Researcher: The target is DNA topoisomerase (ATP-hydrolyzing) from Cytophagales, possibly a single domain: MDFEKLDVELSKIVQLRIKLSEITYADPNYDDIEEELHDLEDDLNEEFGDELEGKLEDIYATLVSDNDVLLPSAYLANKYVPMLPDARGVITYDVQGREGVPIESEQFDGQDVRIVLVPNPTRFVMVINGKSLKDLWRSR

The starting nanobody, numbered sequentially along its chain, is: EVQLVESGGGLVQAGESLRLSCAASGSIKYMFLMGWYRQPPGKQREGVAAIYNGKKTVYAESVKGRFAISKANAKNTVYLQMNSLRPEDTAVYYCKVWENVINYWGQGTQVTVSS

The predicted pose of the binder on its target:
Amino acid sequence: MDFEKLDVELSKIVQLRIKLSEITYADPNYDDIEEELHDLEDDLNEEFGDELEGKLEDIYATLVSDNDVLLPSAYLANKYVPMLPDARGVITYDVQGREGVPIESEQFDGQDVRIVLVPNPTRFVMVINGKSLKDLWRSR
Amino acid sequence: EVQLVESGGGLVQAGESLRLSCAASGSIKYMFLMGWYRQPPGKQREGVAAIYNGKKTVYAESVKGRFAISKANAKNTVYLQMNSLRPEDTAVYYCKVWENVINYWGQGTQVTVSS
């Protein structure tokens, strides 16, 4: 319901995931960043889980998929690619490679189809064969 | 709170170079992005260059190959090296810093490129 808050919280998660990917266990901040990321992902599932799972149920029905809907944090990518911020300072993200939760659907038989959660705006994006992106649902 | 101190603007002739700097200070832990915007006369503000986590650089198409962004990690200072300047590069240049989701803007510095 509060999509502005959702965008803010999801952006924090994505930024910390990117930060964590750039450091090693030798970094004195590693454990603190990992703990904060874990807490934020738990908060995402707690606060927005019911609403986002409802959107995912609609998506799976549209794609005629028998797969189980997972908690929203399962749809986070391991690799977000930040883009040049827009005129208002909003950072958008690309997703490259085979990221997200795989799904099985007769419509895409023989293809690698995955769903990924992406901020700004918060949306579920379908990734086909690690390349083609299509918005399945947008918060705006 | 983060404070930004910009420097390096001025008047130059086409083909010359200029280096902008922006020093960020204050309580800074998760600085995700430092970057530069510009606002040409009578136009919308536009992104010029950004550096994410001191590593990944991105550029507007109009400045690729001419501008270079870099960061001095020990100082939380970002630089914009502007080479082969053109009259259309004339603008107020703004430093911008993202810490988590909080955005900080500099006051801007004028760059004027005469032909």

Every structure and effect on binding here is computed, not measured.

What happens with Phe32Trp in CDR1 and Tyr52Phe in CDR2?

Modeller: The design ranks lower, so the start remains the baseline. Phe32 lies against target Gln15, Ile18 and Ile91, while Tyr52 hydrogen-bonds to the target's Met83 backbone. The mutant cannot be placed reliably, so its contacts offer no explanation.

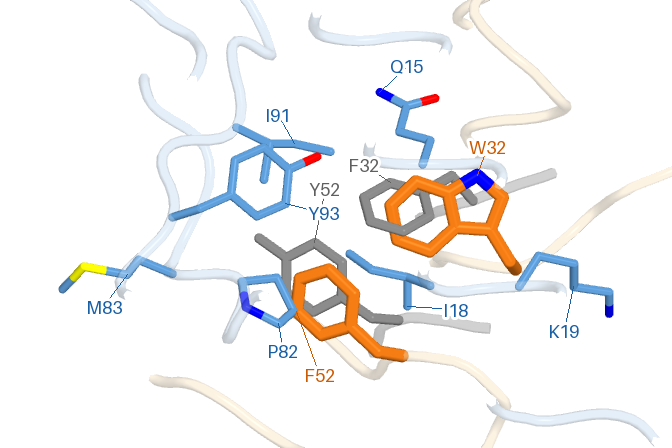
Phe32Trp and Tyr52Phe near target Ile18, Met83 and Ile91, with old side chains gray, new ones orange and target residues blue. Only one of the repeated predictions is pictured each time, with dashes for its possible hydrogen bonds; some don't hold up in repeat predictions, and the text doesn't count them.

Researcher: What about Lys56His in CDR2 and Val101Met in CDR3?

Modeller: This pair ranks higher and becomes the baseline. His56 keeps lysine's contact with target Pro82 and adds a hydrogen bond to its backbone. Met101, like valine, rests against target Lys12. Binder Lys96 takes over Trp98's bond to the target's Gly89 backbone. Either mutation could be responsible.

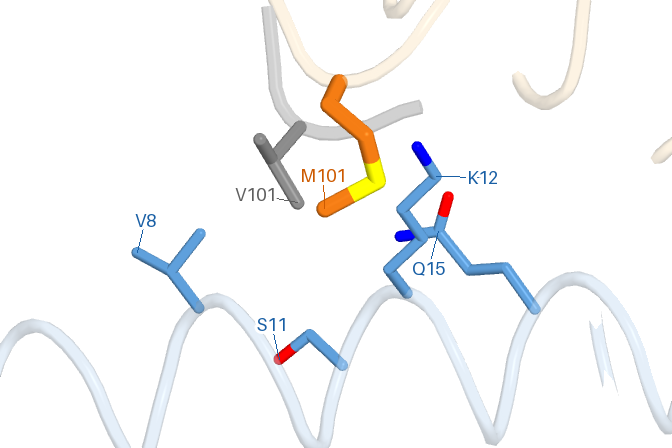
Val101Met beside target Val8, Ser11 and Lys12.

Researcher: And Phe32Lys, Tyr52Phe and Asn53His?

Modeller: They rank far lower, with no dependable placement. Lysine brings charge where Phe32 meets target Ile18 and Ile91, and replacing Asn53 puts its hydrogen bond to target Glu22 at risk. Both are only plausible costs.

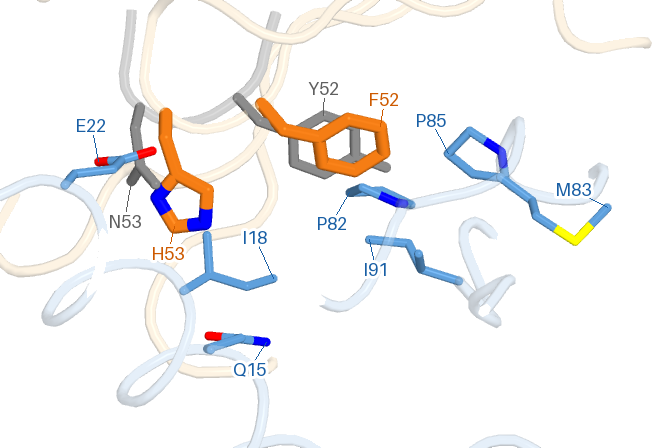
Tyr52Phe and Asn53His near target Glu22, Pro82 and Met83.

Researcher: How do Phe32Leu, His56Met and Trp98Tyr fare?

Modeller: Far lower, and the binding geometry is uncertain. The mutations remove the ring beside target Ile18, the histidine bonded to target Pro82, and the CDR3 tryptophan now bonded to target Gln15. Their effects cannot be separated here.

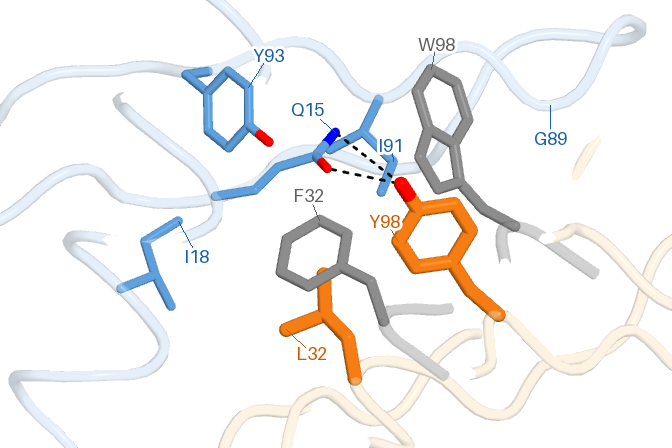
Phe32Leu and Trp98Tyr near target Gln15, Ile18 and Ile91.

Researcher: What comes of Tyr30Phe, Tyr59Gly and Asn103Thr?

Modeller: The result ranks lower. In CDR1, Phe30 keeps tyrosine's contact with target Lys19 and adds Gln15 and Leu16, so contacts do not explain the drop. Binder position 59 only grazes target Leu84, and 103 has no lasting partner, before or after. Glycine might loosen the nanobody's own structure.

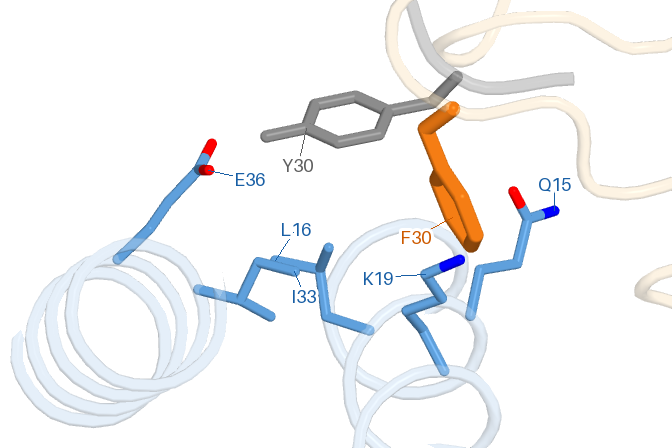
Tyr30Phe beside target Gln15, Leu16 and Lys19.

Researcher: What about Tyr30Glu, Tyr52Leu and Asn53Tyr?

Modeller: That ranks far lower and yields no trustworthy complex. In the baseline, Tyr30 meets target Lys19, Tyr52 covers target Pro82, Met83 and Ile91, and Asn53 bonds to target Glu22. Reshaping them together may spoil the fit to both helix and loop.

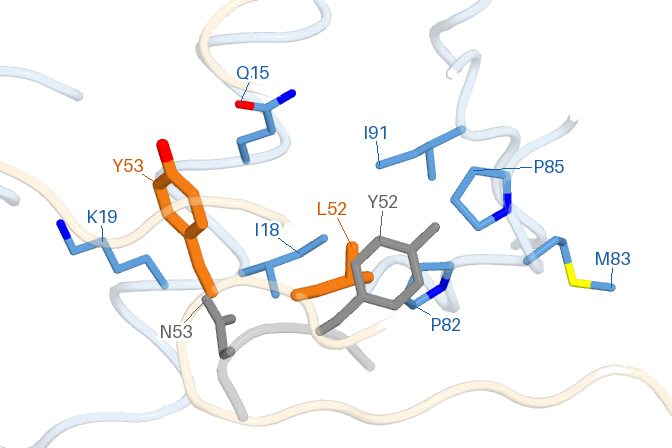
Tyr52Leu and Asn53Tyr near target Lys19, Pro82 and Ile91.

Researcher: And Ala50Thr with Trp98Tyr?

Modeller: The ranking is about level, so the baseline stays. In CDR2, Thr50 rests on target Pro85, which alanine only brushes. Tyr98 still touches target Gln15 but loses the hydrogen bond to it and the contact with target Ile91. These changes may be minor or may cancel.

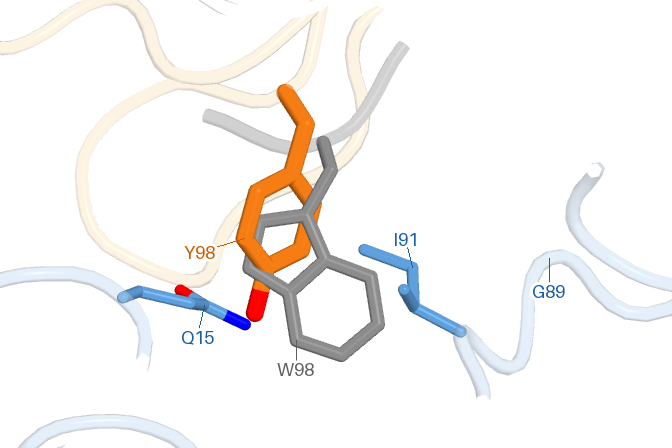
Trp98Tyr near target Gln15, Gly89 and Ile91.

Researcher: How does the round with Asn53Ile, Asn100Leu and Ile102Val go?

Modeller: It ranks higher, and all three carry forward. Ile53 trades the hydrogen bond to target Glu22 for packing against Lys19 and Glu22. In CDR3, Leu100 reaches target Lys12 and Leu16, where asparagine has no stable partner; position 102 stays uninvolved. Binder Lys29 also gains a salt bridge to target Asp32. Nonpolar side chains plausibly suit this helix because even its lysines offer long hydrocarbon stems.

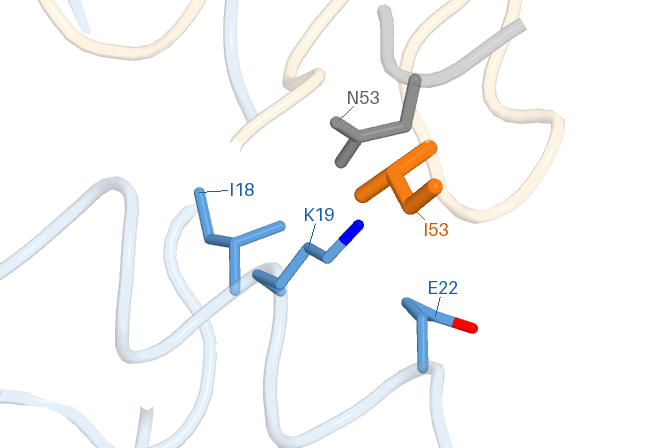
Asn53Ile beside target Ile18, Lys19 and Glu22.

Researcher: What do Tyr52Phe, Val58Ala and Met101Gly do?

Modeller: Together they rank lower. Phe52 retains target Pro82 and Ile91 but lacks the hydroxyl that bonds to Met83. Ala58 in CDR2 keeps target Leu84 but loses Met83, and Gly101 gives up target Ser11 and Lys12. Each trims away an interaction that could matter.

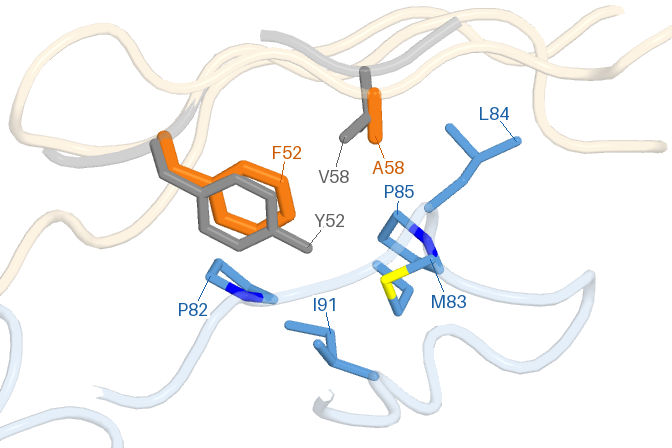
Tyr52Phe and Val58Ala near target Pro82, Met83 and Leu84.

Researcher: And Phe32Trp, Leu100Ser and Met101Thr?

Modeller: This design ranks far lower. Trp32 exchanges target Ile18 for Lys19. The small, polar Ser100 and Thr101 lose their predecessors' hold on target Ser11, Lys12 and Leu16, and binder Lys29 loses its salt bridge. Poorer coverage of the helices is a likely cause.

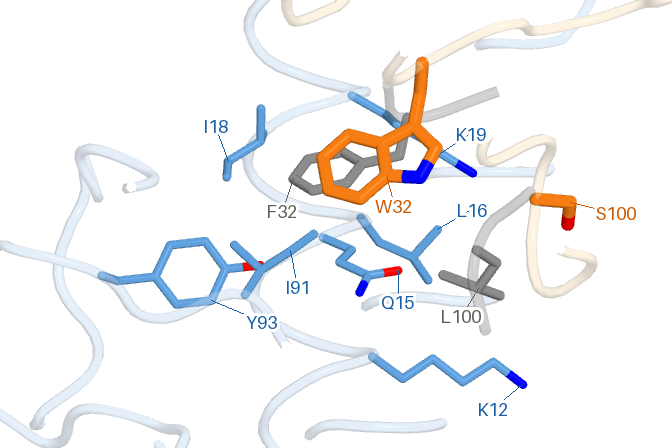
Phe32Trp and Leu100Ser near target Lys12, Leu16, Ile18 and Lys19.

Researcher: What about Tyr52Phe, Gly54Asn and Trp98Leu?

Modeller: They rank higher, giving a new baseline. In CDR2, Asn54 settles against target Ile18 and Glu22, where glycine hardly reaches Glu22. Phe52 keeps target Pro82 and Ile91 without the Met83 bond, while Leu98 loses tryptophan's contact with target Pro85 and bond to Gly89. Binder His56 gains target Val81. The added packing may outweigh those losses, though no mutation earns the credit alone.

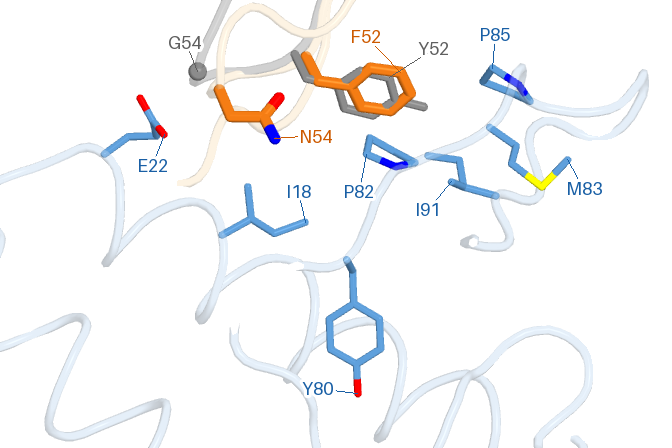
Tyr52Phe and Gly54Asn near target Ile18, Glu22, Pro82 and Ile91.

Researcher: How do Tyr30Arg, Val58Ala and Tyr59Gly compare?

Modeller: They rank lower. Tyr30 touches target Leu16 and Ile33 and bonds to Glu36; arginine instead reaches target Lys19 and Ile23 and forms a salt bridge with Asp27. Ala58 loses target Met83, Phe52 loses target Ile91, and position 59 remains marginal. The new charge pairing apparently fails to compensate.

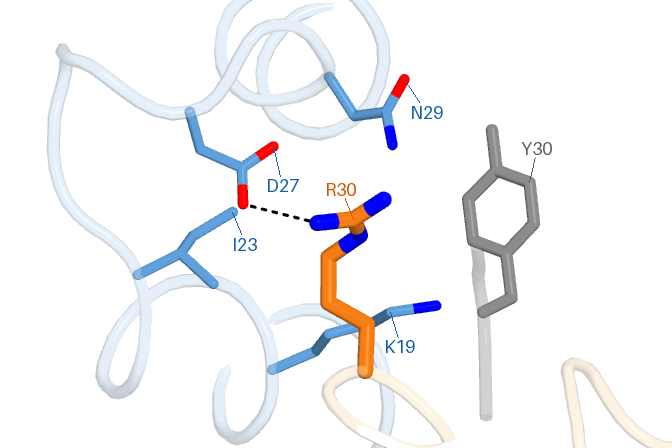
Tyr30Arg near target Lys19, Ile23 and Asp27, with the old binder laid onto the new pose.

Researcher: And Tyr30Trp, Asn54Arg and Tyr59Gly?

Modeller: The ranking is far lower. Trp30 loses tyrosine's contacts and merely skims target Lys19. Arg54 keeps target Glu22 but not Ile18. The larger side chains may fit poorly, although Gly59, still scarcely touching the target, could contribute indirectly.

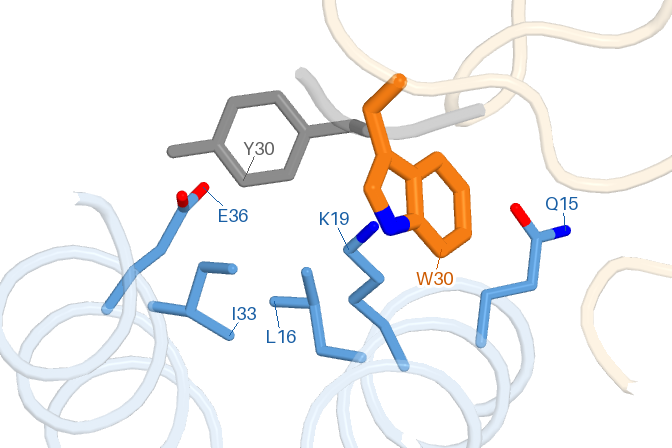
Tyr30Trp near target Leu16, Lys19, Ile33 and Glu36.

Researcher: What follows from Phe52Trp, Lys96Gln and Leu100Phe?

Modeller: A lower ranking. Trp52 has the same partners as phenylalanine, and position 96 stays peripheral. Phe100 lies against target Lys12, Gln15 and Leu16, but its backbone no longer bonds to Gln15. Binder Asn54 also loses target Ile18, suggesting that extra bulk disturbs the fit.

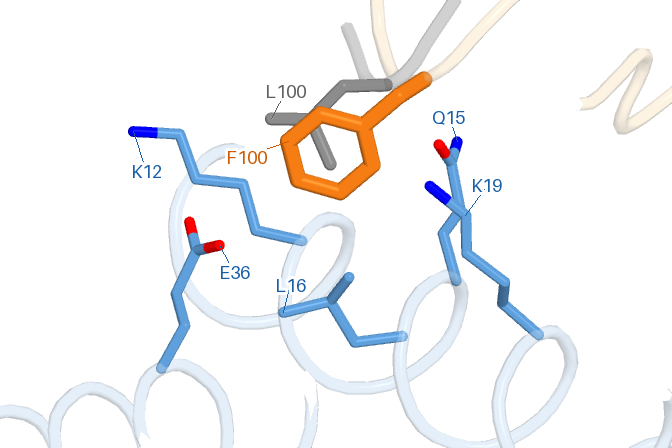
Leu100Phe beside target Lys12, Gln15 and Leu16.

Researcher: What about Tyr30His, His56Arg and Met101Gly?

Modeller: These rank far lower. His30 hydrogen-bonds to target Lys19 and Glu36 but leaves Leu16 and Ile33. Arg56 preserves histidine's contacts, while Gly101 abandons target Val8, Ser11 and Lys12. With hydrogen bonding maintained, lost nonpolar contact seems the likelier cost.

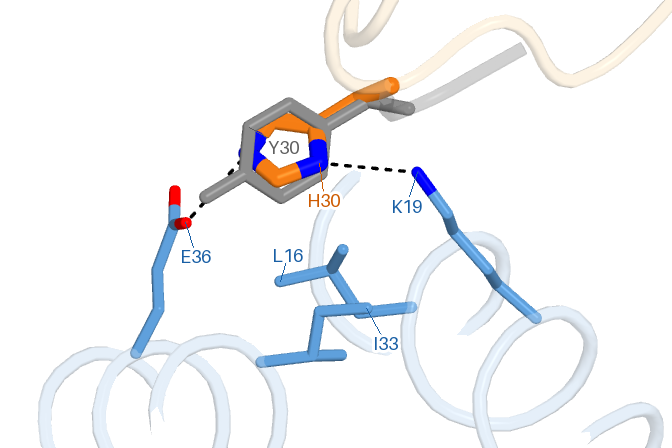
Tyr30His among target Leu16, Lys19, Ile33 and Glu36.

Researcher: And Phe52His, Asn54Ala and Val58Ala?

Modeller: The combination ranks far lower. His52 keeps target Pro82 but loses Ile91, Ala54 keeps target Glu22 but loses Ile18, and Ala58 keeps target Leu84 but loses Met83. Each smaller side chain sheds a hydrophobic partner, and the losses probably add up.

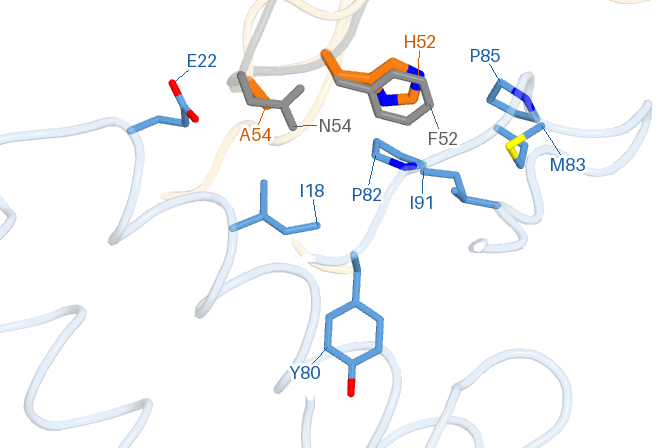
Phe52His and Asn54Ala near target Ile18, Glu22, Pro82 and Ile91.

Researcher: Which design is best overall?

Modeller: The baseline carrying Tyr52Phe, Asn53Ile, Gly54Asn, Lys56His, Trp98Leu, Asn100Leu, Val101Met and Ile102Val. It ranks far higher than the start, with moderate confidence in its predicted interface. Its sequence is: EVQLVESGGGLVQAGESLRLSCAASGSIKYMFLMGWYRQPPGKQREGVAAIFINKHTVYAESVKGRFAISKANAKNTVYLQMNSLRPEDTAVYYCKVLELMVNYWGQGTQVTVSS

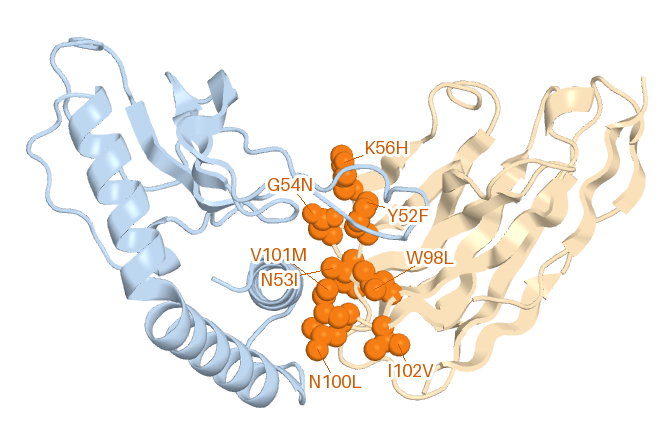
The final complex, with the target pale blue, the binder pale orange and side chains that differ from the start as orange spheres.

Researcher: What does this target want from a binder?

Modeller: The predictions favor well-fitted, largely nonpolar coverage of its helices and loop, though grouped mutations make individual preferences tentative.

On the helices, that means Leu100 and Met101 around target Val8, Lys12 and Leu16, Ile53 against target Lys19, and a midsized Asn54 reaching target Ile18. Tyr30 offers a ring to target Leu16 and Ile33 and a hydrogen bond to Glu36, while Lys29 pairs with target Asp32. Phe32 bridges helix and loop through target Ile18 and Ile91.

Along the loop, Phe52 and Leu33 meet target Ile91, and Val58 covers target Met83 and Leu84. His56 and framework Tyr37 hydrogen-bond to the target backbone at Pro82 and Asp86, respectively.

The predictions disfavor combinations that replace Tyr30 or Phe32, shrink Val58, Leu100 or Met101, or put glycine at binder position 59. Extra bulk or new polar bonds are not expected to improve binding when they cost existing hydrophobic contact.